Biochemist: A lone glutamate stands out among the largely nonpolar side chains of this site on YvoA, an HTH-type transcriptional repressor from Actinomycetota.

The target sequence is: MSGQVSRGSVLPSEAALSRTHRASRITVRKALDVLRSEGLVDSRQGFGWIANSDPVRQSLGRFTTIEAQMSERGVKPGRKIISARVEIAEGRLKEILGEGELLVITRINLADGNPFARVTVWVPAQIGAQFSIPELEEASLYDLLGERGNLAKRLSRAVQTIVAIAIDHDDAKLLGVPRDSPALWCERITYDEDGGAKLYSVSVFPGHKTEFVTELVSEPDSIAPSGLRLVQS

The starting minibinder is: MKFDKGQKVKVKVTKTKDAEKLNEDDDEDFEGEKLDVYDEEKEKDAEVVDVGFSEKKNSLIAKIKSDEGLILYPMRDIEIIFE

Co-folded model of the target and the binder:
Amino acid sequence: MSGQVSRGSVLPSEAALSRTHRASRITVRKALDVLRSEGLVDSRQGFGWIANSDPVRQSLGRFTTIEAQMSERGVKPGRKIISARVEIAEGRLKEILGEGELLVITRINLADGNPFARVTVWVPAQIGAQFSIPELEEASLYDLLGERGNLAKRLSRAVQTIVAIAIDHDDAKLLGVPRDSPALWCERITYDEDGGAKLYSVSVFPGHKTEFVTELVSEPDSIAPSGLRLVQS
Amino acid sequence: MKFDKGQKVKVKVTKTKDAEKLNEDDDEDFEGEKLDVYDEEKEKDAEVVDVGFSEKKNSLIAKIKSDEGLILYPMRDIEIIFE
Repeated sequence: MSGQVSRGSVLPSEAALSRTHRASRITVRKALDVLRSEGLVDSRQGFGWIANSDPVRQSLGRFTTIEAQMSERGVKPGRKIISARVEIAEGRLKEILGEGELLVITRINLADGNPFARVTVWVPAQIGAQFSIPELEEASLYDLLGERGNLAKRLSRAVQTIVAIAIDHDDAKLLGVPRDSPALWCERITYDEDGGAKLYSVSVFPGHKTEFVTELVSEPDSIAPSGLRLVQS
Repeated sequence: MKFDKGQKVKVKVTKTKDAEKLNEDDDEDFEGEKLDVYDEEKEKDAEVVDVGFSEKKNSLIAKIKSDEGLILYPMRDIEIIFE
């Protein structure tokens, strides 16, 4: 091993790593398990250890779906609905979405067929009942809500909060990662044009499978009006 | 709310107190007769025939077909699990 490893490449075997680093096979495996829990490598039967591919990139500053952003980059999005239920709005969700029943949909999002997020969405039940499960798997709820006439206002703004967590057992199973792996927990409240909250969602991303990106720009602080002082006819 | 024709699901029933049996298969009324109570939590194979909002009950109601017949459940008392 040259000391450089390309993403997506096959790492040396555990035996080779054991020899190179003068460490036991058990020590090497524990180190690789740590790297796997951090999302840097994965193990594959018959191939040994593989350096993971680049994470799914998400823009922080755009009001778009992750699926639209993936498509812009040539990554094929997918959705698989896991469950549907209803709960009574209580506490913070009641303050956000109002009184009454909430339809609760849980799904897995996929990138080129690989699970990368568990998403749970809460929407007022009367609004959510308009849609079919096939529609929810083929299109984003954002687009579907914009298409139906009984929602007179377009969704236009969201507030997103992102927190680091250790992934819980159920999400780890759904997403195929070790328990307590690092993950990003993302809450989003989505509003229509009149400022009414219409959708609440929570997404869990294993930390090695997504990254959030935003561009920061400086304020123009001193645009002296130098080139605009021409005096002509 | 519509499901694929012939789609089979698992339905986890947590309460039966407000469940109502439909005596007939005619159009899509979301009111039926109260079941005799059975209080066991139960996961069963079923087909979701329809889900609709009942104005009278101010609640989302699922029409579920299973080996127990055609039963209306408040959605808050069940969970639909896809496979």

How do they fit together?

Structural biologist: Every structure and outcome here comes from computational prediction, with nothing measured. That glutamate, target Glu101, hydrogen-bonds to binder Ser59 and the backbone of Leu60, and forms a salt bridge with Arg76. The binder's ends attach through backbone hydrogen bonds: Met1 and Lys2 to target Ala129 and Ile133, and Ile80 and Phe82 to target Ala84 and Ile82.

Biochemist: What does L60A do, in the binder's third strand?

Structural biologist: It underperforms the starting design in silico. Leu60 rests against target Val86, Ala125 and Ala129, whereas alanine keeps only the backbone bond to Glu101. The lost nonpolar contact is the likely cost in this setting. The start remains the parent, the best design so far, on which substitutions are made.

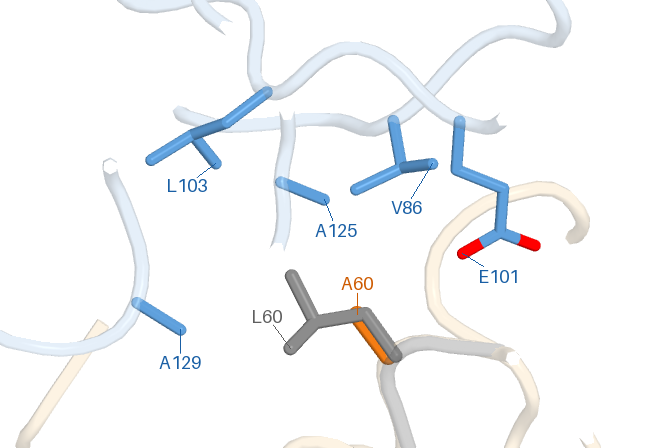
L60A, with the old side chain gray, the new one orange, and target residues including Val86, Glu101 and Ala129 blue. The close-ups each come from a single predicted structure, whose polar contacts are dashed; a bond that most other predictions lack is treated as absent in the text.

Biochemist: And F3M, in the binder's N-terminal loop?

Structural biologist: It roughly matches the parent in silico and is not kept. Methionine lies against target Ile133 as phenylalanine does, suggesting that this contact needs no aromatic ring.

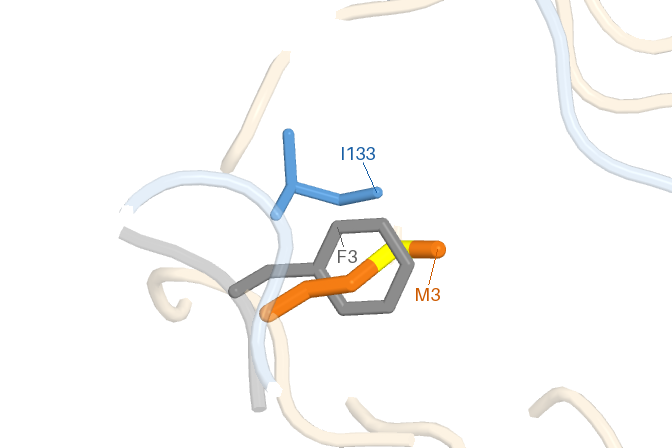
F3M beside target Ile133.

Biochemist: What about F53G, R76P and E79K together?

Structural biologist: That design underperforms in silico. In the binder's second strand, glycine gives up Phe53's contact with target Gln126. Proline at loop position 76 still touches target Val86 but cannot form the salt bridge to Glu101. In the fifth strand, Lys79 loses the hydrogen bond to target Ser83 and brings positive charge near Arg85. Any of these could contribute.

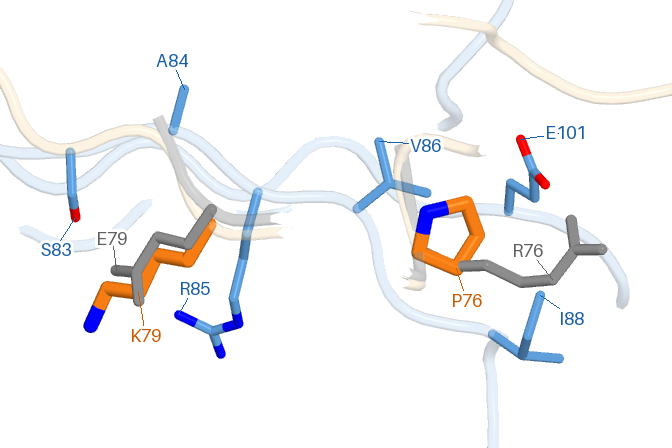
E79K and R76P with target residues including Ser83, Arg85, Val86 and Glu101.

Biochemist: How does K2R fare?

Structural biologist: It comes out about level in silico, so the parent stays. This loop residue bonds to target Ile133 through its backbone, which arginine does just as lysine does.

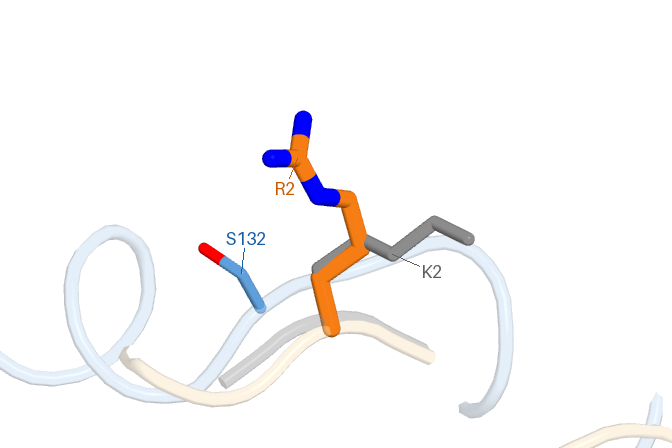
K2R beside target Ser132.

Biochemist: Suppose the binder carries M1F, I80M and F82I.

Structural biologist: Then it underperforms the parent in silico by a wide margin. Phe1 keeps methionine's contacts with target Leu103 and Ala129 and adds Ala84, Ile105 and Ile133. Met80 preserves its backbone bond, and Ile82 of the binder meets the same target residues as Phe82. The contacts don't explain the drop, but they show that touching more of the target need not improve a design.

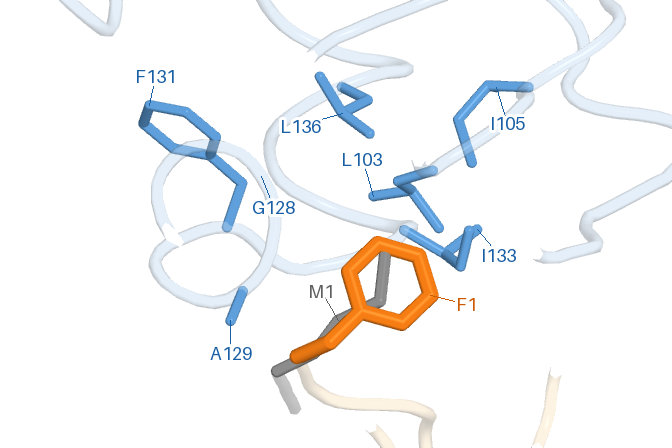
M1F among target residues including Leu103, Ile105, Ala129 and Ile133.

Biochemist: What happens with M1I, D4R and I80Y?

Structural biologist: This design underperforms heavily in silico. In the parent, Met1 nestles against target Leu103 and Ala129, loop residue Asp4 grazes Pro134, and Ile80 pairs with the backbone of Ala84. The variant cannot be placed reliably on the target, so its contacts are unknown and no single substitution can be blamed.

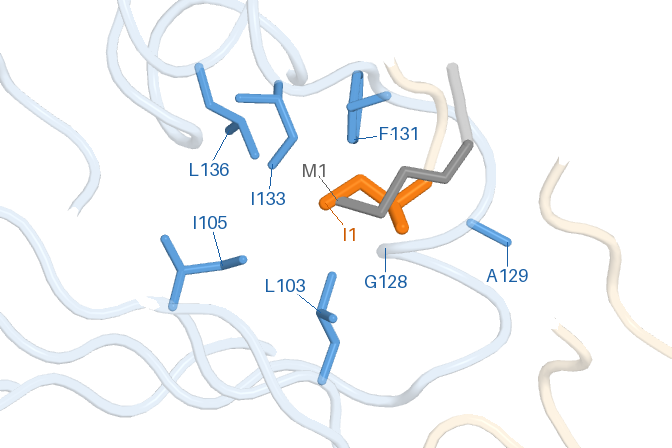
M1I with target residues including Leu103, Ala129 and Phe131.

Biochemist: And M75L, in the loop before the binder's fifth strand?

Structural biologist: Leucine underperforms methionine in silico. Met75 lies across target Arg85 and Val86, while Leu75 reaches only Val86. A longer, unbranched side chain probably follows this stretch of strand more easily.

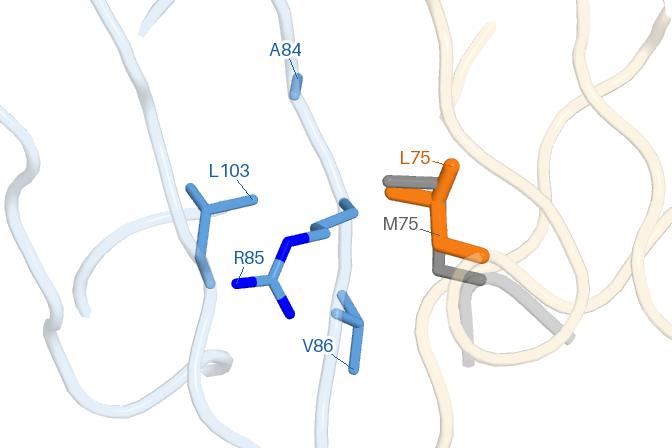
M75L near target Ala84, Arg85, Val86 and Leu103.

Biochemist: How do F53S, L60Y and I80Y do as a set?

Structural biologist: In silico, they underperform the parent. Ser53 loses touch with target Gln126. Tyr60 keeps target Ala125 and the backbone bond to Glu101 but leaves Val86 and Ala129, while Tyr80 adds packing against Ala84. The binder's N-terminus also shifts, with Lys2 and Phe3 releasing target Ile133 and Lys2 engaging Gln130 and Phe131. The losses may outweigh the gains.

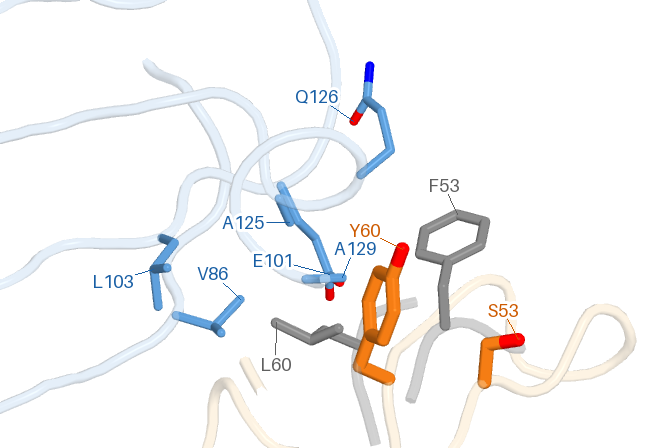
L60Y and F53S with target residues including Val86, Ala125, Gln126 and Ala129.

Biochemist: What comes of S59R, L60I and E79H?

Structural biologist: The design underperforms by a large amount in silico. Arg59, in the third strand, merely brushes target Glu101, where serine makes a hydrogen bond. Ile60 retains leucine's nonpolar contacts but loses the backbone bond to that glutamate. His79 keeps the contacts with target Ser83 and Arg85, though without a negative charge to complement the arginine. Losing the hydrogen bonds to Glu101 is a plausible cause, but it isn't isolated.

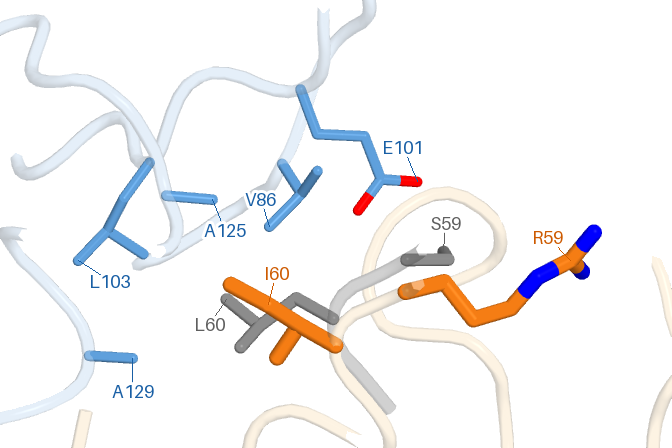
L60I and S59R with target residues including Val86, Glu101 and Ala125.

Biochemist: What does F82L do, near the binder's C-terminus?

Structural biologist: It outperforms the parent in silico and becomes the new parent. Leucine still sits against target Ile81, Ile82 and Ile133 and keeps the backbone bond to Ile82, shedding only the Ser83 contact. A smaller aliphatic side chain may settle more comfortably among those isoleucines, although no new contact accounts for the gain.

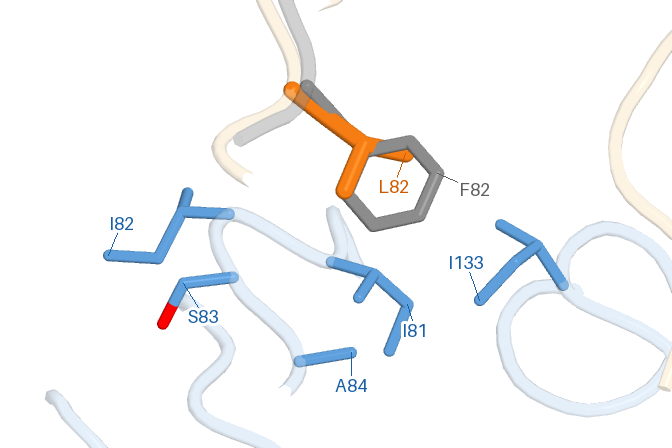
F82L among target residues including Ile81, Ile82, Ser83 and Ile133.

Biochemist: With Leu82 in place, what about E83L?

Structural biologist: The result is essentially a tie in silico, and the substitution is left behind. The binder's terminal glutamate hardly reaches target Lys80. Leucine does lean on it, but contact at this edge seems to count for little.

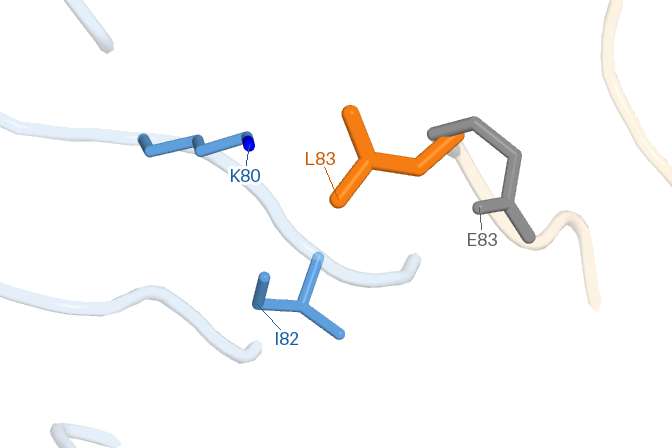
E83L beside target Lys80 and Ile82.

Biochemist: And E55D?

Structural biologist: It performs much like the parent in silico, so Glu55 stays. Neither acid makes a lasting contact with the target from this binder loop, which fits the lack of change.

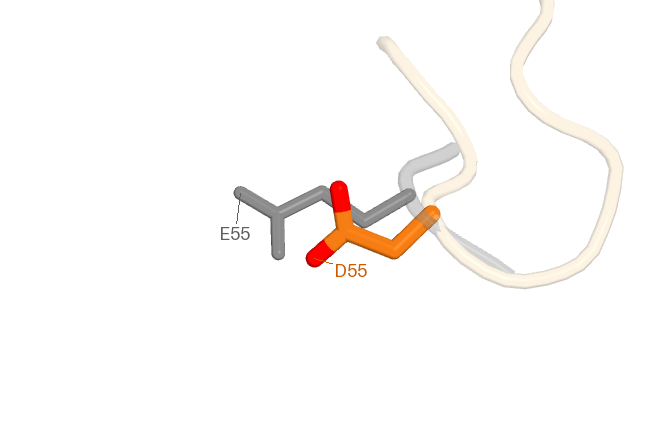
E55D, with no target residue near enough to be drawn.

Biochemist: What is the effect of I78D, E79S and L82K?

Structural biologist: Together they underperform severely in silico. In the parent, fifth-strand Ile78 skims target Arg85, Glu79 engages Ser83 and Arg85, and Leu82 sits among the isoleucines. No dependable arrangement emerges for the variant. A lysine charge in that greasy patch could be costly, as could an aspartate in the strand, but both ideas are inference.

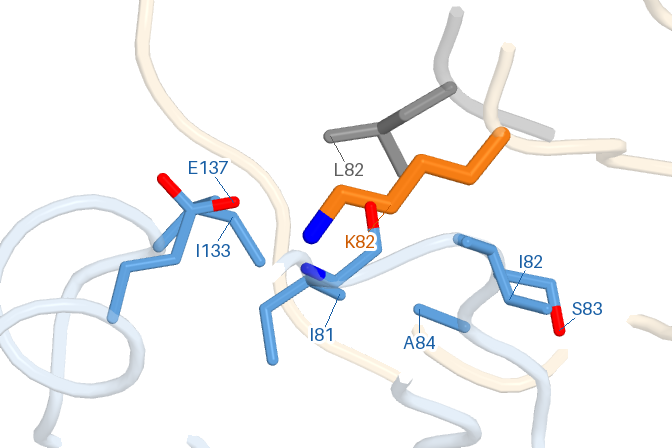
L82K, overlaid on the parent's pose, with target residues including Ile81, Ile82 and Ile133.

Biochemist: How about I78Q, E79I and I80V?

Structural biologist: This set also greatly underperforms in silico. It alters consecutive residues of the binder strand that runs along target Ser83, Ala84 and Arg85, and the predicted complex is too uncertain to supply new contacts. Removing the acid beside Arg85, or disturbing how the strand packs within the binder, might be responsible.

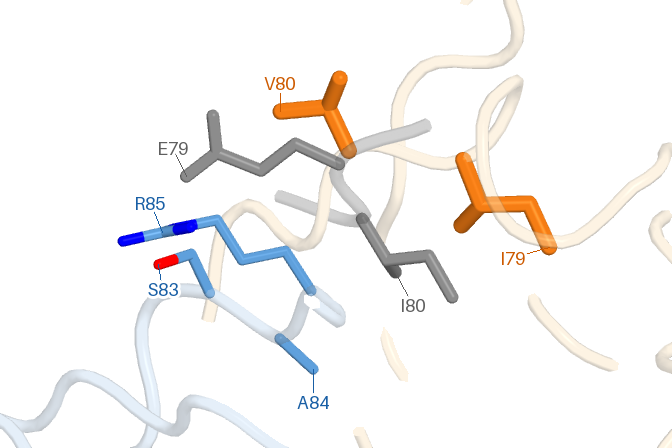
E79I and I80V, overlaid on the parent's pose, with target Ser83, Ala84 and Arg85.

Biochemist: And K42Y, G52K and L60A?

Structural biologist: That combination outperforms the parent in silico, and all three substitutions are carried forward. Binder positions 42 and 52, in the second strand, have no stable target contact before or after. Ala60 gives up target Val86 and Ala129 while keeping its backbone bond to Glu101. Elsewhere, binder Met1 gains target Phe131, Phe53 gains Ala125, and Glu55 now hydrogen-bonds to Gln126. Binder Arg76 leaves Val86, and Glu79 loses its bond to Ser83.

L60A alone underperforms in the starting design, so its effect apparently depends on context, or the other substitutions outweigh it. The binder may settle differently against the target helix, but no one substitution can take the credit.

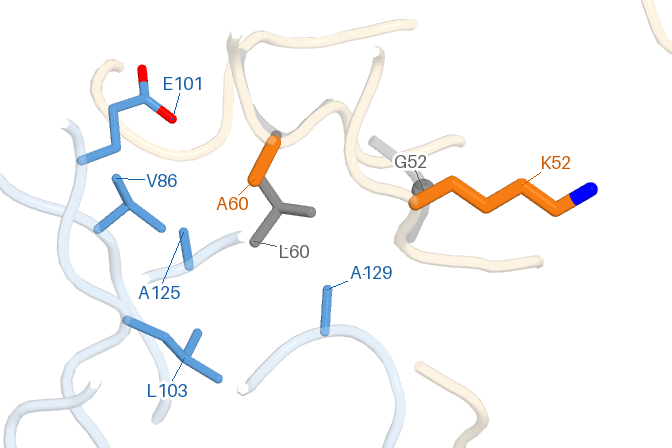
L60A and G52K with target residues including Val86, Glu101, Ala125 and Ala129.

Biochemist: Which design is best overall?

Structural biologist: The one carrying K42Y, G52K, L60A and F82L. It far outperforms the start in silico, and its interface is predicted with confidence.

Its sequence is: MKFDKGQKVKVKVTKTKDAEKLNEDDDEDFEGEKLDVYDEEYEKDAEVVDVKFSEKKNSAIAKIKSDEGLILYPMRDIEIILE

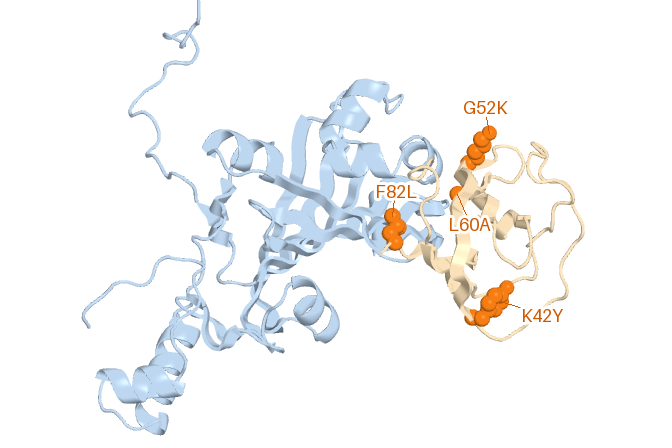
The whole final complex, with the target pale blue, the binder pale orange, and side chains that differ from the start as orange spheres.

Biochemist: So what does this target want from a binder?

Structural biologist: The predictions favor backbone pairing at both ends of the binder, from positions 1 and 2 to target Ala129 and Ile133, and from positions 80 and 82 to target Ala84 and Ile82. They also favor polar partners around target Glu101, supplied by Ser59, the backbone of residue 60 and Arg76.

For packing, they prefer leucine over phenylalanine at binder position 82, against the target's isoleucines, and methionine over leucine at 75, across Arg85 and Val86. The best design also retains Met1 by target Ala129, Phe53 and Glu55 by Gln126, and Glu79 beside Arg85, though no single substitution shows these to be required. Position 3 accepts phenylalanine or methionine, and position 2 lysine or arginine. At 60, leucine is favored in the starting design, while alanine succeeds alongside Tyr42, Lys52 and Leu82.

The patterns to avoid come mostly from combined substitutions, so they are less certain: breaking the bonds to target Glu101, placing positive charge beside Arg85 or among the isoleucines, replacing binder Met1 and Ile80 together, and rewriting several residues of the fifth strand at once.